# Reshaping a nanobody against a glutathione S-transferase domain

The nanobody covers a patch of loops and helices around the target's C-terminal tail, where exposed hydrophobic side chains lie alongside a few acidic ones. The target is a glutathione S-transferase domain-containing protein from Alphaproteobacteria.

Target sequence: MLTIHCLAYSRAIRLIWLMEDLGQPYTVVTYDRTASFRAPESLAKVHPLGKSPVIEDRDIMIAESATCLRYITDRYGDTHHHPSPGSAEAVHHEELLDYVESSFAEVAMGVLLPALKGEEATQAASRAMAQHLDYLTQKLPEQGLLFGDTATLADIQFSYILANLAAISALENAPRVARYWTDLQQQPGYQAAVAKVGPMAPSF

Starting nanobody: QVQLQESGGGLVQAGGSLRLSCAASGNTFSIFAMGWYRQAPGKEREFVAGIMGGYKKYADSVKGRFTISRDNAKNTVYLQMNSLKPEDTAVYYCAARSQSYPGPYWGQGTQVTVSS

Predicted starting complex, target first:
């Protein structure tokens, strides 16, 4: 049985979303954040980097949310959370899936970290954030999610970053992305994940 | 359990100032955000100001006039309200959000009345 080590307000909630969509049995081990809003030391006993997500399946222990998501879809033979293999859409889906943590997250941290310290982002960080929100706007169809009416792995990956940006009002000037974030929150798997382990980002 | 106690409300002339305080007690180490909401007669409760870590957020109607701050050693959040207007008249509620409770904890409220 697959076990998900889920830190509160973390990327691991992406995996809970996917498992709820699949309807497969799994175990969740939850971890609260410390008073300083950090991962607890108990998580370091599970994985050397002390971060979440970490999944256990049989004798395999895996970190990195994109790898965990791909592992899960392969394990259960899922065909609904990615475009058809070999299609042009599958290539773009892989690009976006990697882009989230390799590029978009870093740019988002440039505005998220200052905000949490009560500081303004640099002009360069703000311009980079705007550039990447515009890029995402161009990738989105006029309505719906990245690849249709139901979430793929790329949509699930974006959700955590968008939740955090929304929590500091960073989507106000990107209305298509703000609507995309609203649409992601309407997905049944998202709602089930939040009901089970809480929201992806802290907010007022 | 977290308990919130507001103080500092009262009657003030338009253009005046008040400072609200909210002291948190109980299991306060899990609180990640604190803030203020208000409810005028016949209206829904609305967000006024919040603080999460160093991040502060204000409703548009109070920006530039209200300032939120926190004393972590006392587990107390403050709302400094300057240039008060009659439309600021409401019951002001302190709120706190904790990891272990899905909804916010609420104080009992303190009345603020701004006379013309």
């Amino acid at each position: 049985m697959l076990t998900i080590h889920c830190l509160a307000y973390s990327r691991a909630i992406r995996l809970i979303w996917l498992m709820e969509d699949l309807g497969q049995p799994y175990t969740v081990v939850t971890y609260d954040r410390t008073a300083s809003f950090r991962a607890p030391e108990s998580l370091a006993k599970v994985h050397p980097l002390g971060k979440s997500p970490v999944i256990e399946d049989r004798d395999i222990m895996i970190a990195e949310s994109a790898t965990c998501l791909r592992y899960i879809t392969d394990r259960y033979g899922d065909t609904h959370h990615h475009p058809s293999p070999g299609s042009a859409e599958a290539v773009h889906h892989e690009e976006l899936l990697d882009y989230v943590e390799s590029s978009f997250a870093e740019v988002a941290m440039g505005v998220l970290l200052p905000a949490l310290k009560g500081e303004e982002a640099t002009q360069a960080a703000s311009r980079a954030m705007a550039q990447h929100l515009d890029y995402l706007t161009q990738k989105l169809p006029e309505q719906g999610l990245l690849f249709g009416d139901t979430a793929t792995l790329a949509d699930i990956q974006f959700s955590y970053i968008l939740a955090n940006l929304a929590a500091i009002s960073a989507l106000e000037n990107a209305p298509r992305v703000a609507r995309y974030w609203t649409d992601l929150q309407q997905q049944p798997g998202y709602q089930a994940a939040v009901a089970k382990v809480g929201p992806m980002a802290p907010s007022f | 359990q977290v308990q919130l106690q507001e103080s500092g409300g009262g009657l003030v002339q338009a253009g005046g100032s008040l400072r609200l305080s909210c002291a948190a007690s109980g299991n306060t180490f899990s609180i990640f955000a604190m803030g203020w909401y208000r409810q005028a007669p016949g209206k829904e409760r609305e967000f006024v100001a919040g603080i999460m870590g160093g991040y502060k957020k204000y409703a548009d109607s109070v920006k530039g006039r209200f300032t939120i701050s926190r004393d972590n050693a006392k587990n107390t959040v403050y709302l400094q309200m300057n240039s008060l207007k009659p439309e600021d008249t409401a019951v002001y509620y302190c709120a706190a959000r904790s990891q272990s409770y899905p909804g916010p904890y609420w104080g009992q409220g303190t009345q603020v009345t701004v006379s013309s």

All structures and binding outcomes here are computed predictions rather than measurements. Numbering runs sequentially along each chain, without an antibody scheme, and residues belong to the binder unless marked as the target's. Each round mutates the parent, meaning the best design so far.

## Glycine 53 to phenylalanine

Gly53 in CDR2 only grazes target Leu116. Could you say whether phenylalanine here is favourable for binding?

Prediction: Yes, highly favourable, and this becomes the parent. Phe53 rests against target Phe37 and Pro202, while Met52 gains target Ala167 and Ser203. The ring probably covers hydrophobic surface that glycine leaves bare.

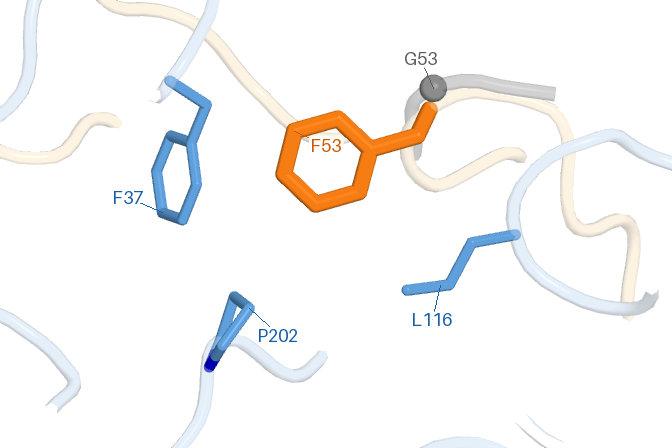
Glycine 53 to phenylalanine, with the old residue gray, the new one orange, and target Phe37, Leu116 and Pro202 blue. The close-ups each come from a single predicted structure, whose polar contacts are dashed; the description keeps to bonds found in a majority of the models.

## Phenylalanine 32 to methionine, alanine 33 to serine, glycine 54 to proline

In CDR1, Phe32 touches target Tyr9, Phe37 and Pro202, and Ala33 meets target Phe204. In CDR2, Gly54 shares a backbone hydrogen bond with target Leu116. Do these mutations improve recognition?

Prediction: No, recognition worsens sharply, and no reliable pose emerges. Proline may distort the loop, but the three effects cannot be separated.

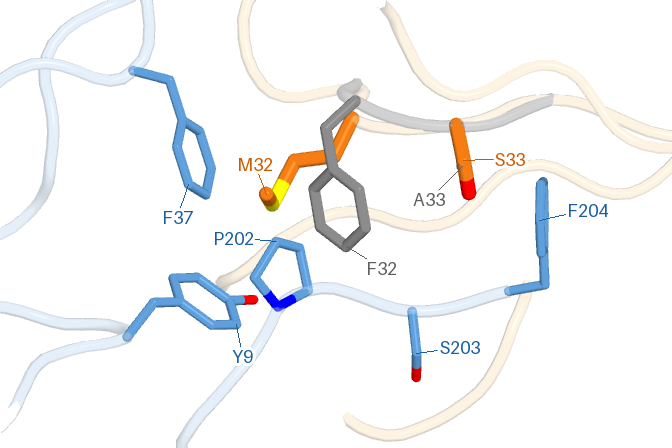
Phenylalanine 32 to methionine and alanine 33 to serine, overlaid on the parent's pose by target Tyr9, Phe37 and Phe204.

## Serine 98 to glycine

Ser98 in CDR3 brushes target Tyr9. Does glycine leave binding better or worse than the parent's?

Prediction: Neither; binding looks about equal, and the parent stays. Gly98 keeps that faint contact, and Tyr101 reaches target Gly198 and Pro199. The serine hydroxyl seems dispensable.

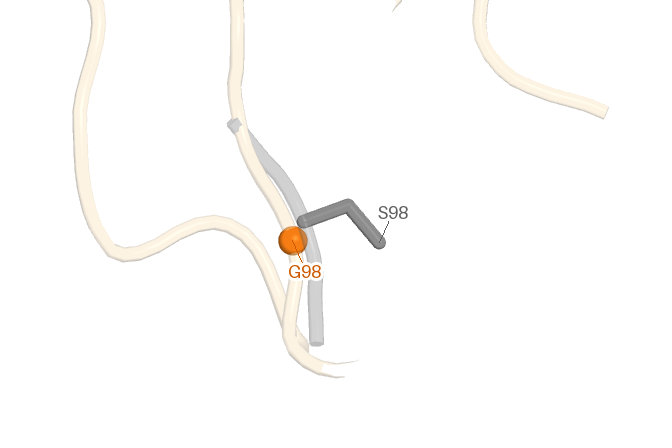
Serine 98 to glycine, with no target residue near enough to draw.

## Phenylalanine 53 to isoleucine, lysine 57 to phenylalanine, glutamine 99 to tryptophan

Phe53 contacts target Phe37 and Pro202, and Lys57 in CDR2 lies against target Phe204. Gln99 in CDR3 touches target Tyr9, Asp32 and Arg33, hydrogen-bonding to that arginine's backbone. Is replacing all three favourable?

Prediction: No, highly unfavourable. The binder cannot be placed with confidence. Losing two polar side chains may contribute, though no single mutation can be blamed.

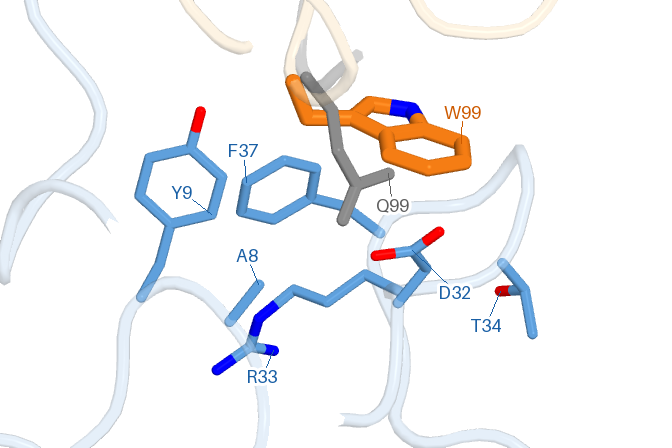
Glutamine 99 to tryptophan, overlaid on the parent's pose by target Tyr9, Asp32 and Arg33.

## Tyrosine 55 to asparagine

Tyr55 in CDR2 nestles among target Ala115, Leu116, Ile168 and Phe204, hydrogen-bonding to that isoleucine's backbone. Does asparagine confer improved recognition?

Prediction: No, recognition worsens greatly. Asn55 keeps only target Ala115, and Met52 loses target Ala167. Asparagine is probably too short and polar to span this hydrophobic site.

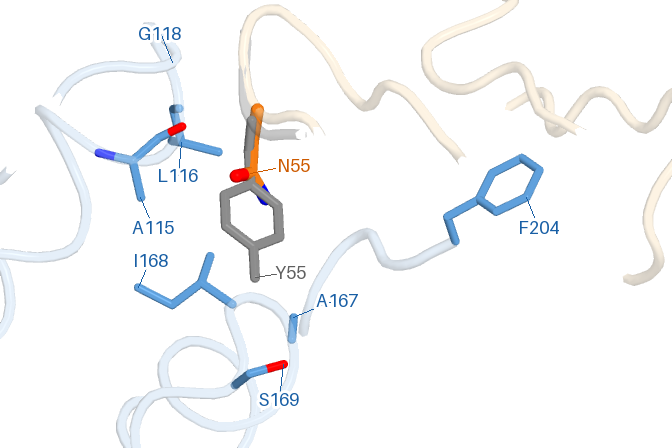
Tyrosine 55 to asparagine, with target Ala115, Leu116, Ile168 and Phe204.

## Serine 100 to arginine

Ser100 in CDR3 has no lasting contact with the target. Is binding better or worse with arginine?

Prediction: Neither, so the parent stays. Arg100 forms a salt bridge with target Asp32, touches target Ala8 and Thr30, and hydrogen-bonds to the target backbone at Cys6, Tyr31 and Val197. Losses elsewhere, including Arg97's packing against target Phe204, may offset these gains.

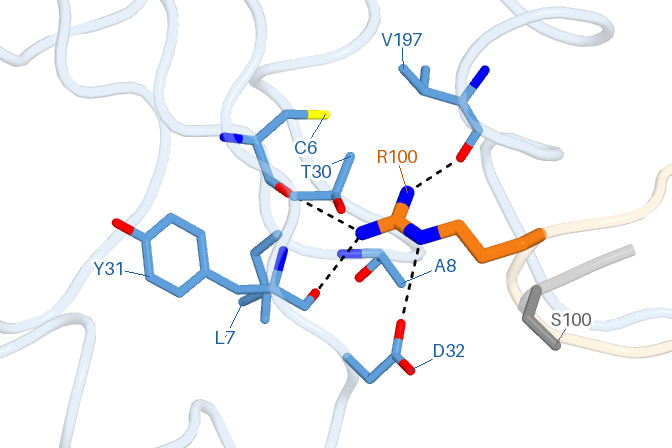
Serine 100 to arginine near target Ala8, Asp32 and Val197, with the parent overlaid on the new pose.

## Serine 98 to threonine

Ser98 makes only glancing contact with target Tyr9. Would you call threonine a favourable change?

Prediction: Neutral, neither favourable nor harmful, and it is not kept. Contacts are unchanged, suggesting that the added methyl group finds nothing to cover.

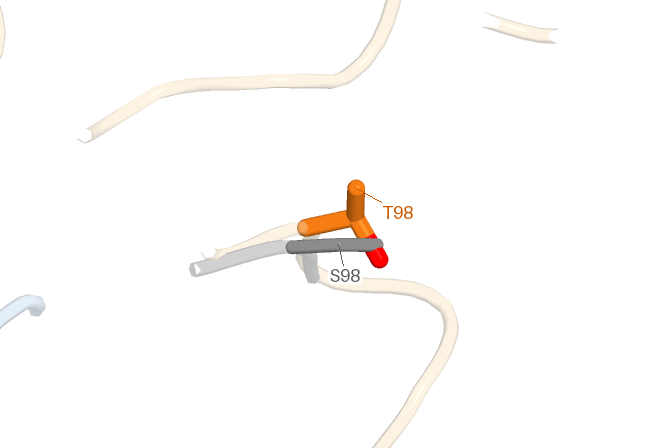
Serine 98 to threonine, with no target residue within drawing range.

## Arginine 97 to serine

Arg97 in CDR3 leans on target Phe204 and hydrogen-bonds to its backbone. Does serine improve recognition?

Prediction: No; recognition is essentially unaffected, and the parent stays. Ser97 bonds to the backbone of target Ser203, and framework Tyr37 to that of target Phe204. These substitute bonds may compensate for the arginine.

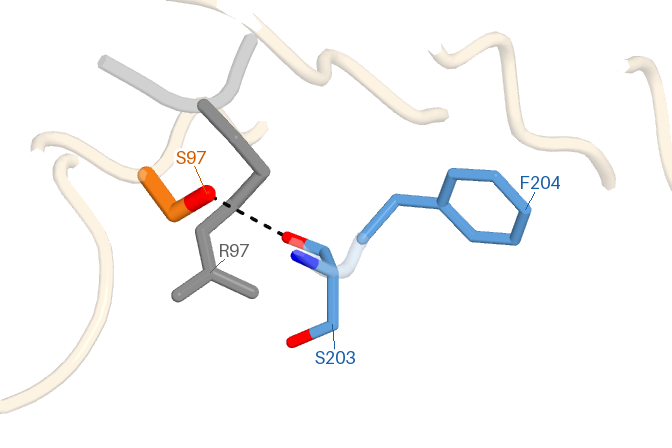
Arginine 97 to serine, beside target Ser203 and Phe204.

## Isoleucine 51 to glutamate

Ile51 in CDR2 scarcely reaches target Phe204. Does glutamate leave binding better or worse?

Prediction: Much worse, with no dependable pose. Target contacts do not explain this. The position usually faces a nanobody's core, where a charge could unsettle CDR2.

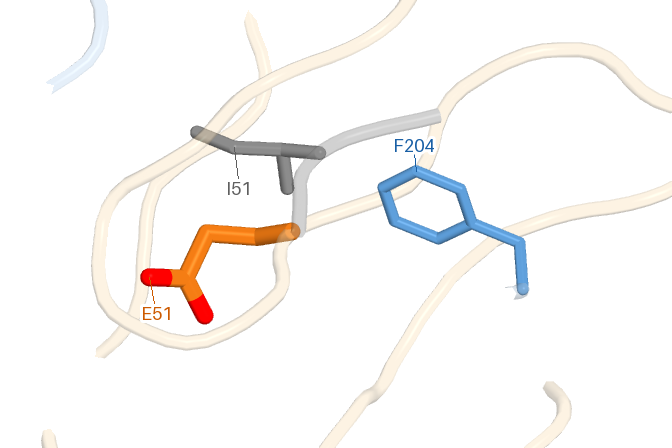
Isoleucine 51 to glutamate, near target Phe204.

## Alanine 33 to tryptophan, phenylalanine 53 to tyrosine, tyrosine 55 to isoleucine

Ala33 meets target Phe204, Phe53 covers target Phe37 and Pro202, and Tyr55 spans target Ala115, Leu116, Ile168 and Phe204. Could you say whether this combination is favourable?

Prediction: No, strongly unfavourable, and the pose becomes uncertain. Crowding at position 33 and losing the ring at 55 are both plausible causes.

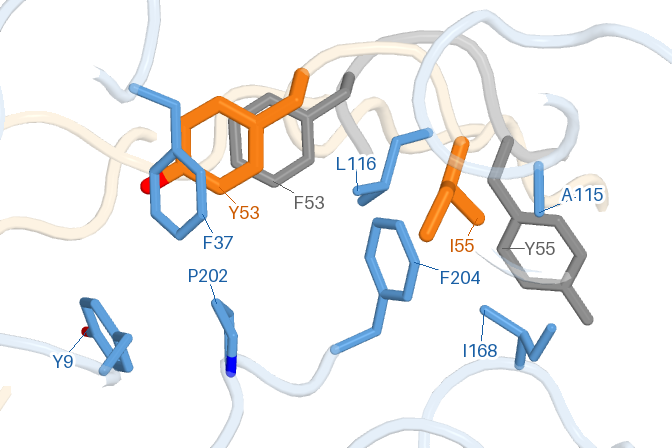
Tyrosine 55 to isoleucine and phenylalanine 53 to tyrosine, with target Phe37, Leu116, Ile168 and Phe204.

## Arginine 97 to serine, serine 100 to arginine, tyrosine 101 to serine

Arg97 holds target Phe204, while its CDR3 neighbours Ser100 and Tyr101 have no stable target partners. Do these mutations together improve recognition?

Prediction: Yes, recognition improves, and this becomes the parent. Arg100 forms a salt bridge with target Asp32, and both new serines only skim the tail. Phe32 gains target Arg33 and Ala33 gains target Pro202 and Ser203, although Phe53 loses that proline.

The first two mutations are each neutral alone, and the third is untested alone. Shedding two bulky side chains may let the loops settle around the salt bridge, but the credit belongs to the combination.

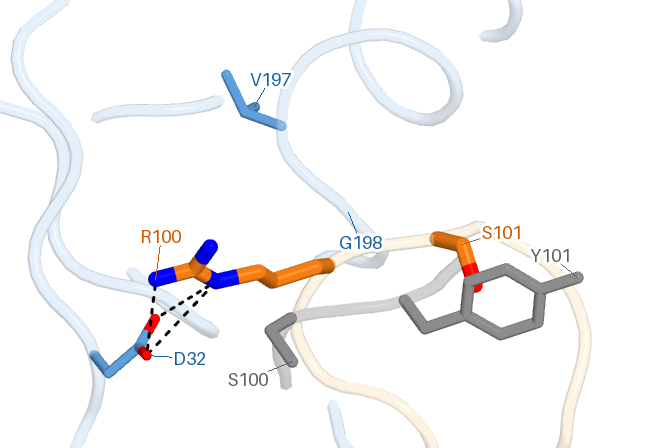
Serine 100 to arginine and tyrosine 101 to serine near target Asp32, Val197 and Gly198, with the earlier binder overlaid on the new pose.

## Phenylalanine 32, tyrosine 55 and serine 101 to valine

Phe32 touches target Tyr9, Arg33, Phe37 and Pro202. Tyr55 fills its hydrophobic site and hydrogen-bonds to target Ile168 and Ser169, while Ser101 grazes target Gly198 and Pro199. Do three valines leave binding better or worse?

Prediction: Far worse. Val32 loses target Arg33, Val55 retains only target Ala115 and Phe204, and Val101 stays peripheral. Ala33 also loses its hold on the tail. Given the asparagine result, removing Tyr55 is a likely contributor.

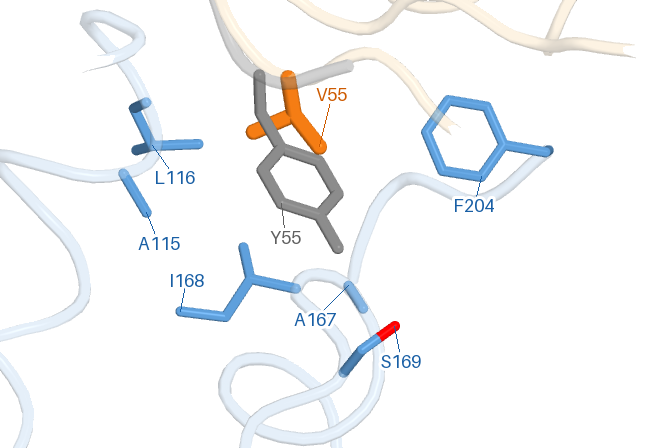
Tyrosine 55 to valine, with target Ala115, Leu116, Ile168 and Phe204.

## Glycine 50 to leucine

Gly50 in CDR2 lies just within reach of target Phe204. Is leucine a favourable change?

Prediction: Neutral, and it is not kept. Leu50, Tyr37 and Ala95 now press against target Phe204, while Phe47 and Met52 lose it. One set of hydrophobic contacts apparently replaces another.

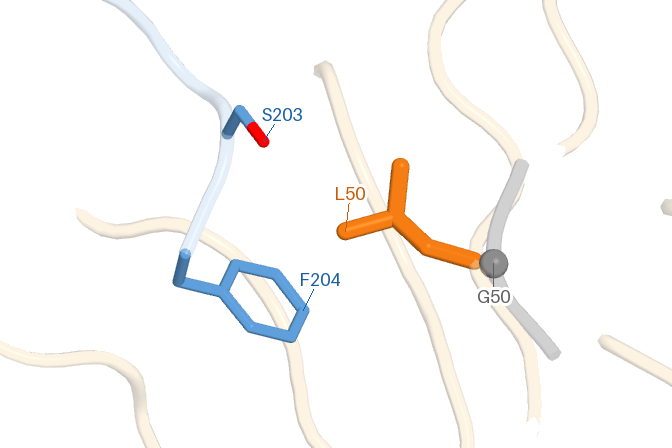
Glycine 50 to leucine, beside target Ser203 and Phe204.

## Tyrosine 55 to histidine, arginine 100 to asparagine, proline 102 to lysine

Tyr55 sits among target Ala115, Leu116, Ile168 and Phe204. In CDR3, Arg100 pairs with target Asp32 and Pro102 rests on target Ala195. Does this set improve recognition?

Prediction: No, recognition worsens. His55 still touches target Ile168 and Phe204 but lacks tyrosine's hydrogen bonds, Asn100 cannot form the salt bridge, and Lys102 finds no steady partner. Any of these losses could matter.

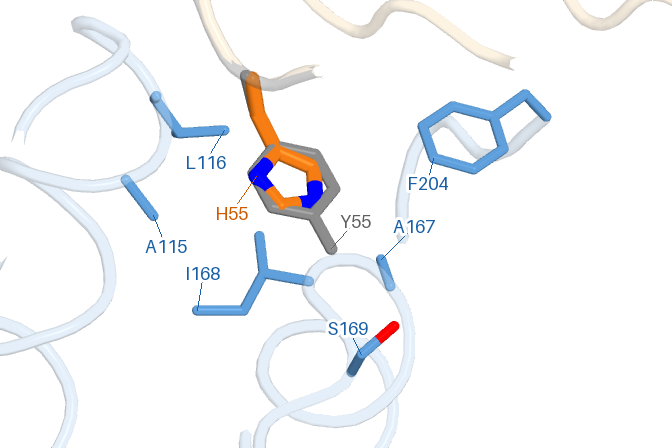
Tyrosine 55 to histidine, with target Ile168, Ser169 and Phe204.

## Serine 101 to isoleucine

Ser101 lightly touches target Gly198 and Pro199. Is binding better or worse with isoleucine?

Prediction: Neither; binding looks about equal, and the parent stays. Ile101 makes the same faint contacts, so its extra hydrophobic surface probably goes unused.

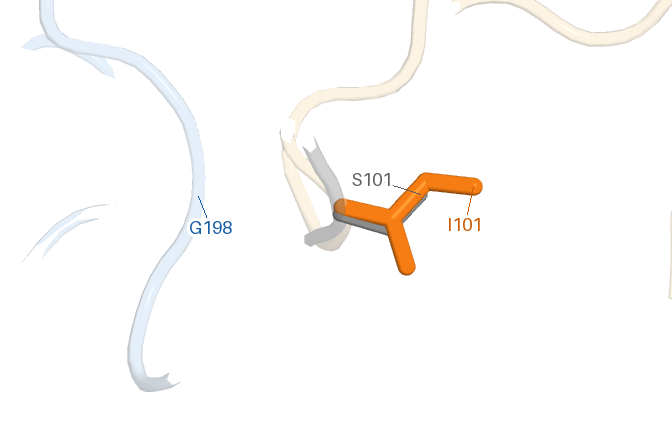
Serine 101 to isoleucine, near target Gly198.

## Glycine 54 to serine, lysine 57 to tyrosine, proline 102 to glycine

Gly54 bonds to the backbone of target Leu116, and Pro102 meets target Ala195. Lys57 touches target Phe204, hydrogen-bonds to target Ser169 and forms a salt bridge with target Glu172. Are these mutations favourable?

Prediction: No, very unfavourable, leaving no trustworthy pose. The lost charge pair or altered loop shapes could be responsible; this round cannot distinguish them.

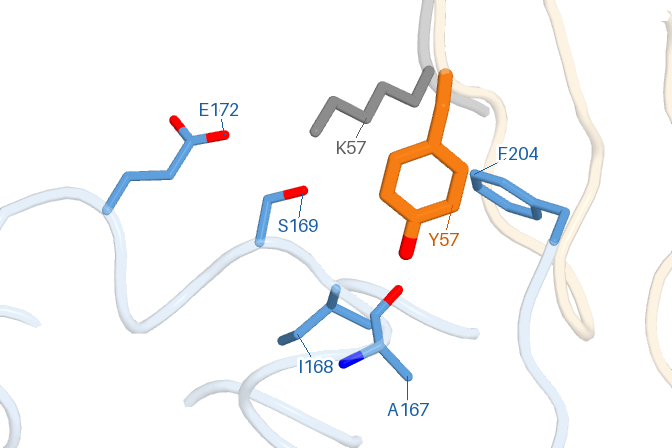
Lysine 57 to tyrosine, overlaid on the parent's pose by target Ser169, Glu172 and Phe204.

## Arginine 100 to isoleucine

Arg100 pairs its positive charge with target Asp32. Does isoleucine confer improved recognition?

Prediction: No, recognition worsens. Ile100 hardly reaches the aspartate and cannot complement its charge. The salt bridge seems useful in this parent, even though adding arginine alone to the earlier one is neutral.

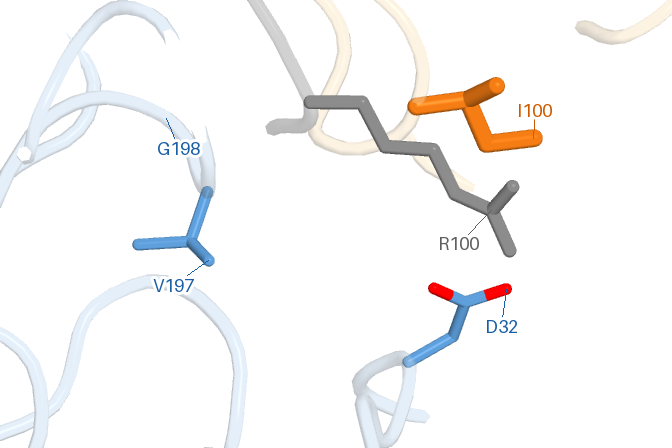
Arginine 100 to isoleucine, near target Asp32, Val197 and Gly198.

## Methionine 52 to alanine

Met52 in CDR2 lies among target Leu116, Ala167, Pro202 and Phe204. Does alanine leave binding better or worse than the parent's?

Prediction: Much worse. Ala52 keeps only target Phe204, and Tyr55 loses target Leu116. Methionine's long, flexible side chain likely fills a hydrophobic gap and supports the nearby tyrosine.

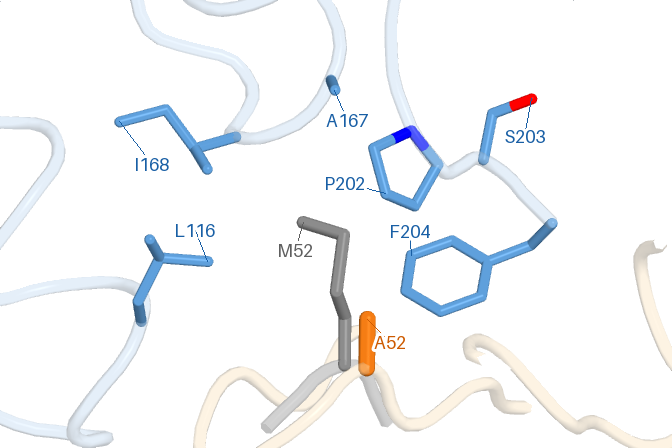
Methionine 52 to alanine, with target Leu116, Ala167, Pro202 and Phe204.

## What does this target want from a binder?

The best design carries glycine 53 to phenylalanine, arginine 97 to serine, serine 100 to arginine and tyrosine 101 to serine. It is predicted to bind far better than the start, with a confidently modelled interface.

Final nanobody: QVQLQESGGGLVQAGGSLRLSCAASGNTFSIFAMGWYRQAPGKEREFVAGIMFGYKKYADSVKGRFTISRDNAKNTVYLQMNSLKPEDTAVYYCAASSQRSPGPYWGQGTQVTVSS

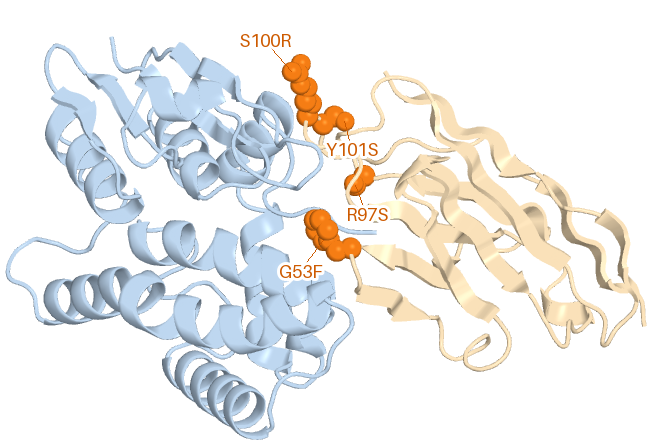
The final complex, with the target pale blue, the binder pale orange and the mutated side chains as orange spheres.

The predictions favour a hydrophobic centre built on CDR2: a long nonpolar side chain at 52, phenylalanine at 53 against target Phe37 and Leu116, and tyrosine at 55 for both packing and hydrogen bonds around target Ile168. In CDR3, they favour a positive charge at 100 facing target Asp32, introduced together with serines at 97 and 101. Positions 50, 98 and 101 tolerate the single mutations tried, without gain.

Aromatic Phe32, small Ala33 and Gly54, positive Lys57, polar Gln99 and rigid Pro102 also look worth keeping, though that evidence comes only from combined mutations. The predictions argue against shortening the side chains at 52 or 55, placing a negative charge at 51, or giving up the established salt bridge at 100.